Client: This site on a YdhG-like domain-containing protein from Demequina mixes greasy tryptophan, methionine and phenylalanine side chains with lysines and glutamates. How does a nanobody cover the first group while satisfying both kinds of charge?

Target: MTHEEVERWMGHYDNPMKDVVQRIRQIILASDDRIEETIKWSTPTFTYKGNLASFFPKSTHHATLMFHEGALIPGTFRHLEGSGKEGRAMKIVSIAEAEERRDEINAIVQAWIAWKDGASTAS

Starting nanobody: EVQLVESGGGLVQPGRSLTLSCAASGFTSSSFDMGWYRQAPGKQRELVAAIIVGFPMYADSVKGRFTISRDNAKNSIYLQMNSLRPEDTALYYCAAEDNSTDPPYWGQGTQVTVSS

Predicted complex (target, then binder):
């Protein structure tokens, strides 16, 4: 199962940010039970009708979520960083900061789902 | 049509260097992730390095020896392989994934052989 693949990946993940990564993962999955998780490019990736976000696993000073289409998600999200046309990142340095960002992360997840559901129904 | 064309493979002695190149064409968006996989005979294909949302990532076995880079103007990625070892011998594949629901794209592969 894809959840089992991510659990196995987490079990072998040797990084000082592991606990922060796990907290962010819990926040994303708790936002909506339609979000699925899998391994893509050897890193946990959250999906719903496309790639919502992946962890950048090698950061040692912050947990980094990479939003593959972050600039295209409808809405304004204060802590999405970057200037590219599509990709964005969110950097979180602690469990406390992950909790401070919970509502924003939930809003991103819900906006993604609404966006992808709107595109799906247009066909 | 999306195409990925690898080049730069060859036979080299241990301790030497090679640079692999992969040129992408046919994408209509600049939002695609790219990377390198490799497959040695009798082994599973494994990730070597990738650039995801501009972030370079490396397998532990190559970290410190290999460097991935991307030239967006040329829609190309490069793999600088230093301090090559016999265990780096493999067919190296360029891979790309559009961040929609499309399946990943694969190149034809370029052979790297590290031998005395």
């Amino acid at each position: 199962m894809t959840h089992e693949e991510v659990e196995r990946w987490m079990g072998h993940y040797d990084n000082p940010m592991k606990d922060v990564v796990q907290r962010i993962r819990q926040i994303i999955l708790a936002s909506d039970d339609r979000i699925e998780e899998t391994i893509k490019w050897s890193t946990p990736t959250f999906t719903y009708k496309g790639n919502l976000a992946s962890f950048f696993p090698k950061s040692t000073h912050h947990a980094t979520l990479m939003f593959h289409e972050g600039a295209l998600i409808p809405g304004t999200f204060r802590h999405l960083e970057g200037s590219g046309k599509e990709g964005r990142a969110m950097k979180i340095v602690s469990i406390a900061e992950a909790e401070e960002r919970r509502d924003e992360i939930n809003a991103i997840v819900q906006a993604w789902i609404a966006w992808k559901d709107g595109a799906s129904t247009a066909s | 049509e999306v195409q990925l064309v690898e080049s730069g493979g060859g036979l080299v002695q241990p301790g030497r260097s090679l640079t692999l190149s992969c040129a992408a064409s046919g994408f209509t968006s600049s939002s695609f992730d790219m990377g390198w996989y490799r497959q040695a005979p009798g082994k599973q294909r494994e990730l070597v390095a990738a650039i995801i949302v501009g972030f370079p990532m490396y397998a532990d076995s190559v970290k410190g020896r290999f460097t991935i880079s991307r030239d967006n103007a040329k829609n190309s990625i490069y793999l600088q392989m230093n301090s090559l070892r016999p265990e780096d011998t493999a067919l190296y594949y360029c891979a790309a994934e559009d961040n929609s629901t499309d399946p990943p794209y694969w190149g034809q592969g370029t052979q790297v052989t590290v031998s005395s």

Consultant: The structures are modeled, so read every binding effect as a prediction. Numbering is sequential along each chain, not an antibody scheme. Each trial is compared with the parent, the best design so far, and substitutions are always the binder's.

Client: Up, down or flat: binding after Val53→Tyr in CDR2, with Ala96→Val and Asn99→Tyr in CDR3?

Consultant: Predicted far down. In the parent, Val53 rests against target Met66, His68 and Gly87, Asn99 hydrogen-bonds to Asn51 and His68, and Ala96 grazes Trp41. The variant cannot be placed reliably, so crowding is only a guess.

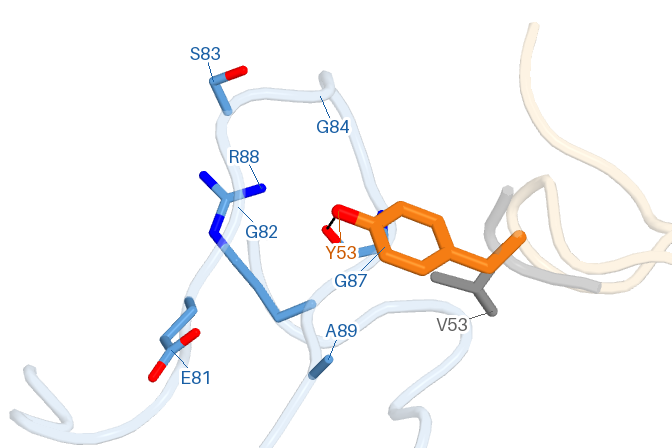
Val53→Tyr near target Gly87, Arg88 and Ala89, with the old side chain gray, the new one orange and target residues blue. Dashes in these pictures mark polar contacts in a single prediction; a bond that most other predictions lack is treated as absent in the text.

Client: What do Phe55→Met in CDR2 and Glu97→Ser in CDR3 do to affinity?

Consultant: They lower predicted affinity sharply. Phe55 covers target Phe56, Thr64, Met66 and Ala89, while Glu97 forms a salt bridge with Lys40 and a hydrogen bond with Trp41. No dependable complex emerges to show which change matters.

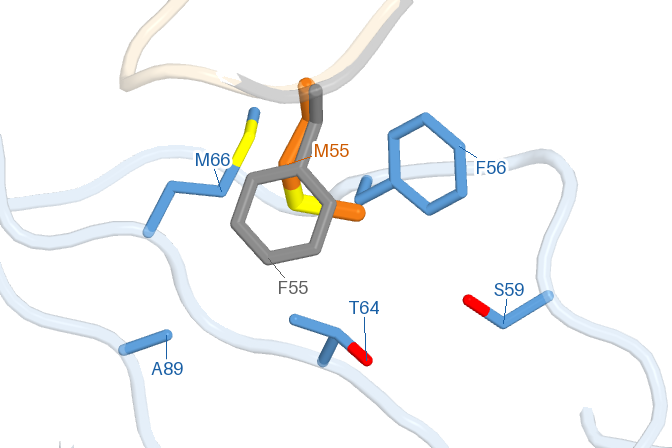
Phe55→Met overlaid on the parent's pose, near target Phe56, Met66 and Ala89.

Client: Briefly, how does binding change with Met34→Leu in CDR1, Ile52→Val in CDR2 and Asn99→Asp?

Consultant: It is predicted to erode badly. Met34 skims target Trp41, and Ile52 lies against Trp41 and Met66. Asp99 might repel target Glu69, which Asn99 touches, but the new arrangement is uncertain.

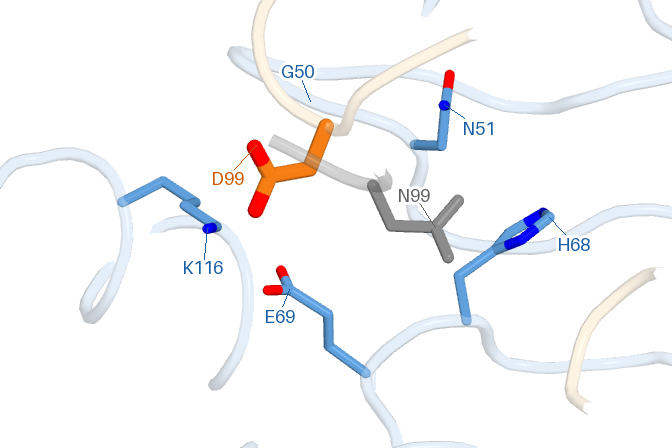
Asn99→Asp near target Asn51, His68 and Glu69.

Client: I'm worried Ile52→Pro, Glu97→Ser and CDR3's Pro104→Asp might wreck binding. Should I be?

Consultant: Yes, binding is predicted to worsen greatly. Pro104 has no lasting contact to lose, but Ile52 and Glu97 both meet target Trp41. Proline could distort CDR2, though there is no trustworthy pose to confirm it.

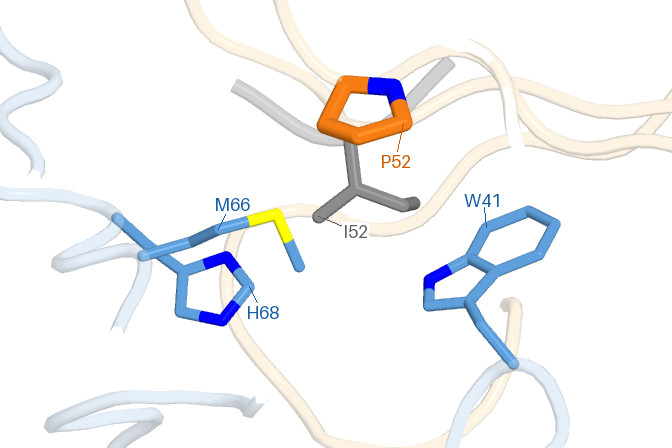
Ile52→Pro overlaid on the parent's pose, near target Trp41, Met66 and His68.

Client: Up, down or flat after Ser31→Tyr in CDR1, with Glu97→Tyr and Ser100→Gln in CDR3?

Consultant: Predicted down. Tyr31 leans on target His68 and Glu86 without serine's hydrogen bond to Glu86. Tyr97 touches Lys40 and Trp41 but gives up glutamate's polar bonds, and position 100 stays unengaged. Bulk seems a poor exchange for those bonds.

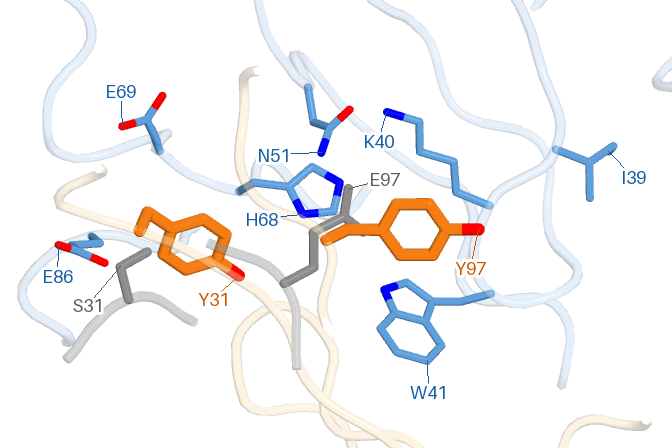
Glu97→Tyr and Ser31→Tyr near target Lys40, Trp41, His68 and Glu86.

Client: What do Asn99→His and Thr101→Arg, both in CDR3, do to affinity?

Consultant: Nothing meaningful; predicted affinity holds steady. His99 loses the hydrogen bonds to target Asn51 and His68 but still sits against His68 and Glu69, while neither residue at 101 makes lasting contact. The starting design remains the parent.

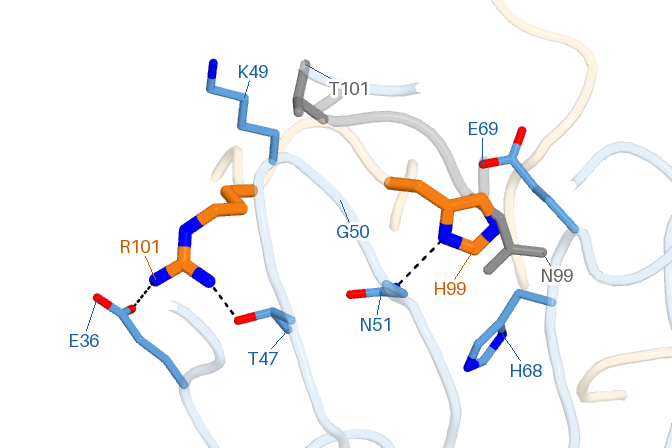
Asn99→His and Thr101→Arg near target Asn51, His68 and Glu69.

Client: How do Glu97→Ser and Pro104→Asp alone change binding?

Consultant: They boost predicted binding greatly, and both carry forward. Asp104 takes over the salt bridge to target Lys40, while Ser97 hydrogen-bonds to Lys40 and Asn51 and tucks against Trp41. The earlier trial with this pair differs only by Ile52→Pro, which singles out that proline as harmful.

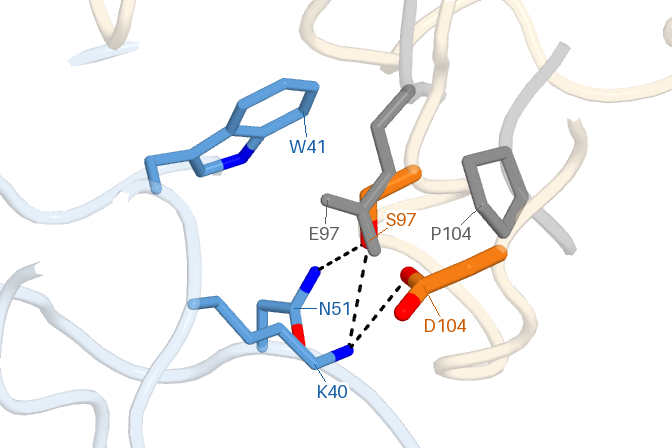
Glu97→Ser and Pro104→Asp near target Lys40, Trp41 and Asn51.

Client: Should I worry about Met57→Tyr in CDR2, with Ala96→Phe and Ser97→Trp?

Consultant: Yes, expect much weaker binding. Met57 lies on target Phe56 and Pro57, and the small residues at 96 and 97 border Trp41. Three aromatic replacements may overfill the interface, although the variant's placement is unresolved.

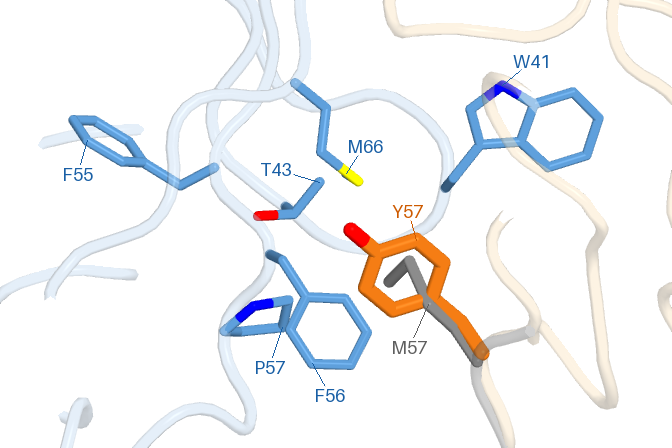
Met57→Tyr overlaid on the parent's pose, near target Phe56 and Pro57.

Client: Up, down or flat after Phe32→Ile and Asp33→Glu in CDR1, with Pro103→Leu in CDR3?

Consultant: Predicted up, and all three join the parent. Glu33 keeps the hydrogen bond to target His68 and shifts its packing from Trp41 to that histidine. Positions 32 and 103 make no persistent contact before or after, and some CDR3 bonds to target Lys40 and Glu69 disappear, so the contacts don't readily explain the gain.

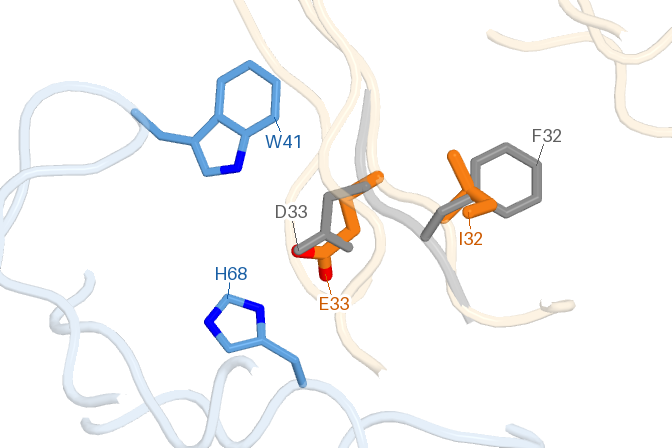
Asp33→Glu and Phe32→Ile near target Trp41 and His68.

Client: What do Tyr58→Lys in CDR2 and Thr101→Asn do to affinity?

Consultant: Computed affinity holds steady, so the parent stays. Both positions remain peripheral, with binder residue 58 brushing target Lys58 and residue 101 brushing Lys49 and Gly50.

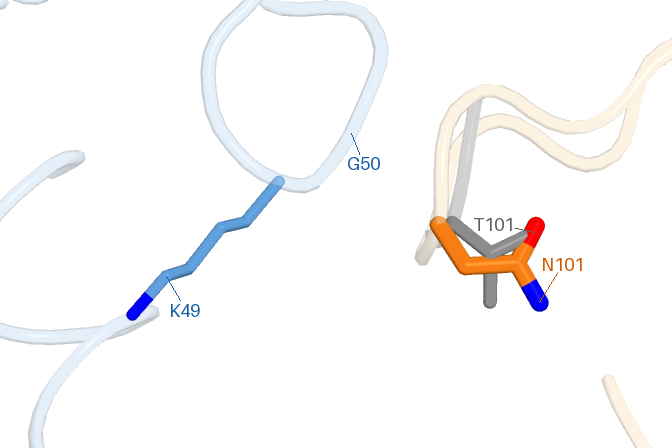
Thr101→Asn near target Lys49 and Gly50.

Client: Briefly, how do Val53→Thr and Pro56→Ile in CDR2 change binding?

Consultant: They leave predicted binding as is, and neither is kept. Threonine, shaped much like valine, still meets target Met66 and Gly87 and now hydrogen-bonds to His68. Either residue at 56 only grazes target Phe56.

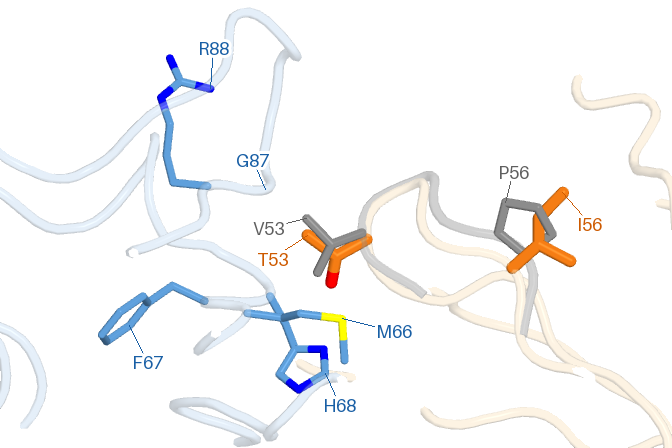
Val53→Thr and Pro56→Ile near target Met66, His68 and Gly87.

Client: Might Val53→Glu and CDR3's Asp102→Leu wreck binding?

Consultant: Yes, it is predicted to fall steeply. Glu53 makes much the same contacts as threonine, so the cost may be a charge beside target Met66. Leu102 still touches target Thr47 and Gly50 but loses the backbone hydrogen bond to Lys40. Either could be responsible.

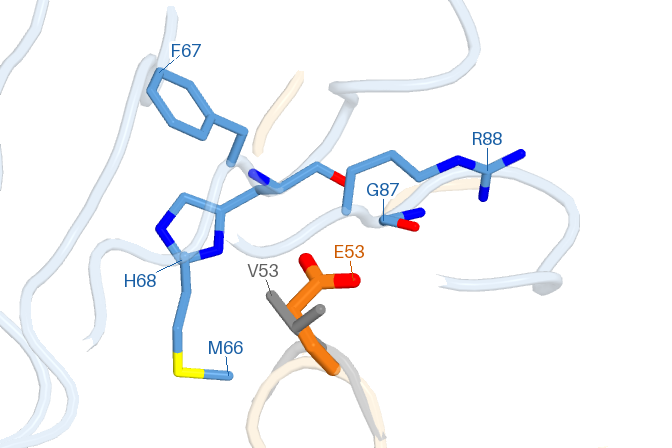
Val53→Glu near target Met66, His68 and Gly87.

Client: Up, down or flat after Gly35→Leu in CDR1 and Ser97→Arg?

Consultant: Far down, by prediction. Gly35 and Ser97 both border target Trp41, and Ser97 also bonds to Asn51. The variant finds no convincing fit, perhaps because larger side chains take the tryptophan's space.

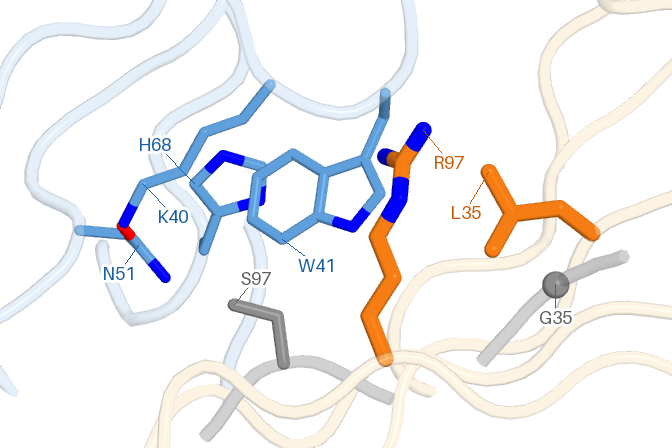
Ser97→Arg and Gly35→Leu near target Lys40, Trp41 and Asn51.

Client: What do Asn99→Ile and Asp102→Trp do to affinity?

Consultant: They lower modeled affinity severely. Ile99 retains the backbone pairing with target Asn51 but cannot make asparagine's side-chain hydrogen bond. Trp102 lies against target Lys49 and Gly50 without the backbone bond to Lys40. Binder Tyr37 also loses its bond to Trp41, suggesting a wider disturbance.

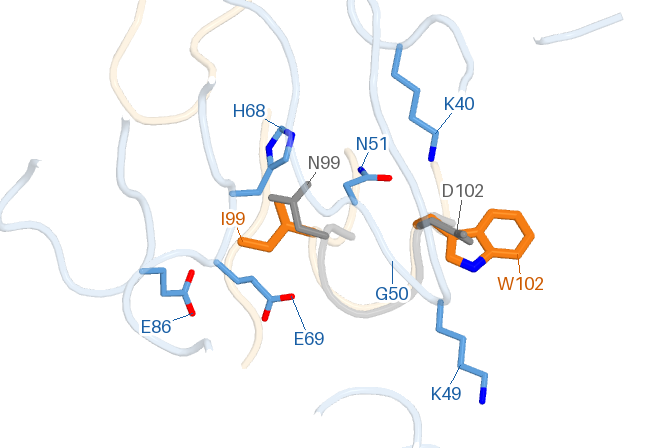
Asn99→Ile and Asp102→Trp near target Lys40, Lys49, Asn51 and His68.

Client: In short, how do Val53→Gly, Ser97→Arg and Asp104→Trp change binding?

Consultant: They erode predicted binding heavily. Gly53 surrenders the contact with target Met66, Trp104 touches Lys40 and Trp41 but forms no salt bridge, and Arg97 brings a positive charge close to Lys40. Lost packing and repulsion plausibly add up.

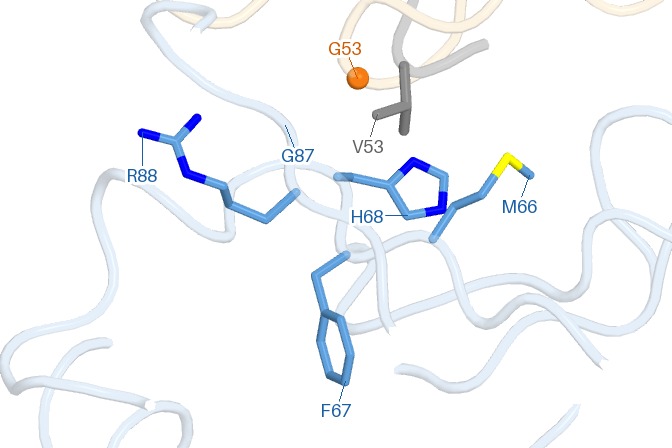
Val53→Gly near target Met66, His68 and Gly87.

Client: I'm worried about Ile52→Thr, Met57→Asp and Asp102→Gly. Should I be?

Consultant: No, they are predicted to enhance binding, and all three carry forward. Thr52 still meets target Trp41 and Met66. Asp57 stays against Phe56 and forms a salt bridge with target Lys58, replacing the one from binder Asp60. Gly102 sheds the contacts with Thr47 and Gly50 but keeps the backbone bond to Lys40. The new bridge may help, though this trial doesn't isolate it.

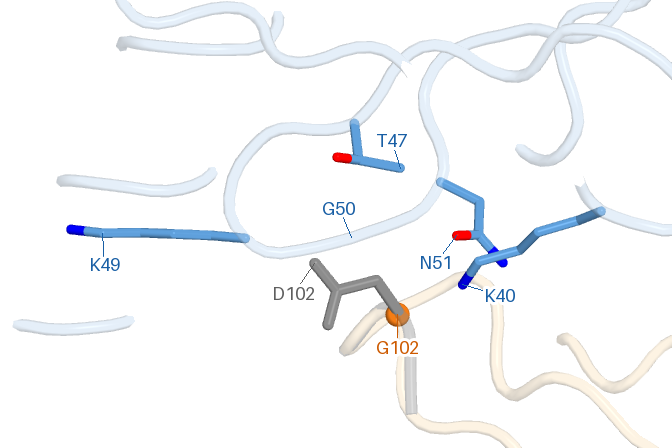
Asp102→Gly near target Lys40, Thr47 and Gly50.

Client: Up, down or flat after Val53→Tyr, Phe55→Ser and Ser100→Arg?

Consultant: Predicted far down. Ser55 abandons target Phe56, Met66 and Ala89, Tyr53 leaves Met66 and His68 while bonding to Arg88's backbone, and binder Glu33 loses His68. Arg100 gains salt bridges with target Glu69 and Glu86, apparently too little to repay uncovering the hydrophobic patch.

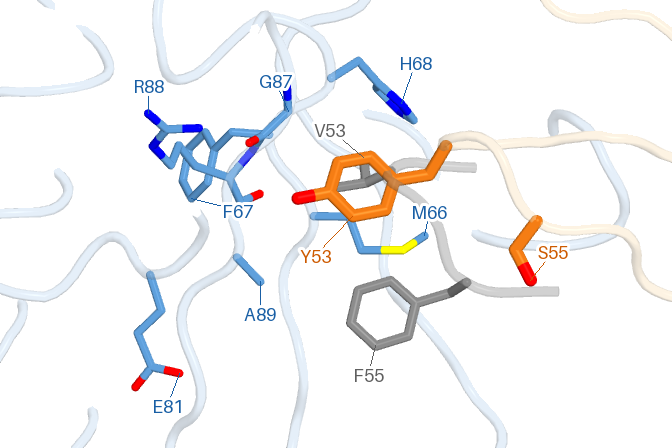
Val53→Tyr and Phe55→Ser near target Met66, His68, Arg88 and Ala89.

Client: What do Thr52→Ile and Pro56→Ile do to affinity?

Consultant: Nothing meaningful is predicted, and the parent stays. Isoleucine at 52 meets target Trp41 and Met66 just as threonine does, and position 56 again only skims target Phe56.

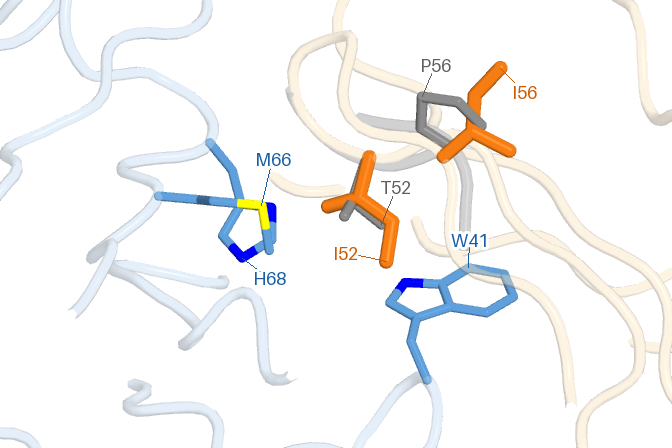
Thr52→Ile and Pro56→Ile near target Trp41, Met66 and His68.

Client: Briefly, how do Thr52→Val and Ser100→Lys change binding?

Consultant: They leave expected binding as is, and neither is kept. Val52 preserves the contacts with target Trp41 and Met66. Position 100 bonds to target Lys116 through its backbone, which lysine can do as well as serine.

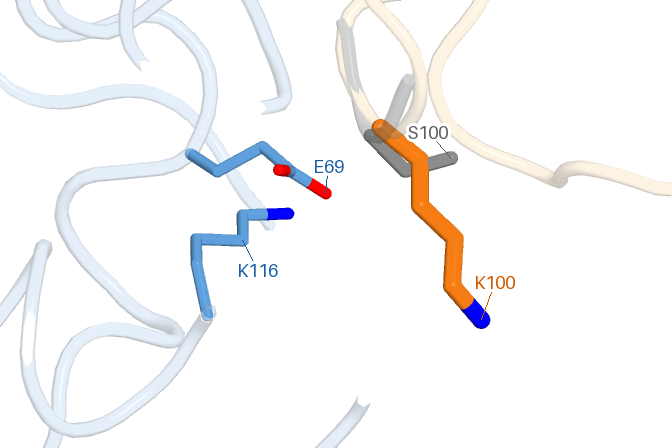
Ser100→Lys near target Glu69 and Lys116.

Client: Which design ranks best overall?

Consultant: The one carrying Phe32→Ile, Asp33→Glu, Ile52→Thr, Met57→Asp, Glu97→Ser, Asp102→Gly, Pro103→Leu and Pro104→Asp. It is predicted to bind far better than the start, with a confidently modeled interface.

Best design: EVQLVESGGGLVQPGRSLTLSCAASGFTSSSIEMGWYRQAPGKQRELVAAITVGFPDYADSVKGRFTISRDNAKNSIYLQMNSLRPEDTALYYCAASDNSTGLDYWGQGTQVTVSS

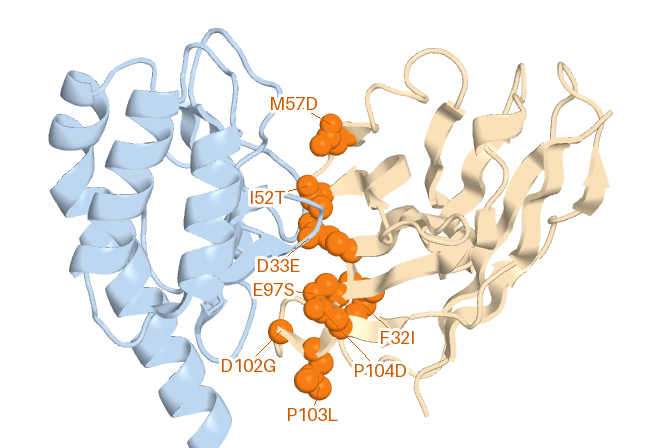
The whole final complex, with the target pale blue, the binder pale orange and side chains that differ from the start as orange spheres.

Client: So what does this target want from a binder?

Consultant: The predictions favor a pocket for target Trp41, lined by binder Tyr37, Leu47, Ala50, Ala95, a small serine at 97 and a branched threonine, valine or isoleucine at 52. They favor covering the patch around target Met66 with Phe55 and a compact, uncharged valine or threonine at 53.

Around that core they favor polar partners: binder Asp104 for target Lys40, Asp57 for Lys58, Glu33 for His68, and Asn99 for Asn51, though histidine at 99 appears tolerated. At 102, aspartate and glycine both preserve the backbone bond to Lys40.

They disfavor proline at 52. Less certainly, since these substitutions come in groups, they disfavor bulky or positive residues at 97, tyrosine, glutamate or glycine at 53, losing the ring at 55, and large hydrophobic side chains at 99, 102 or 104.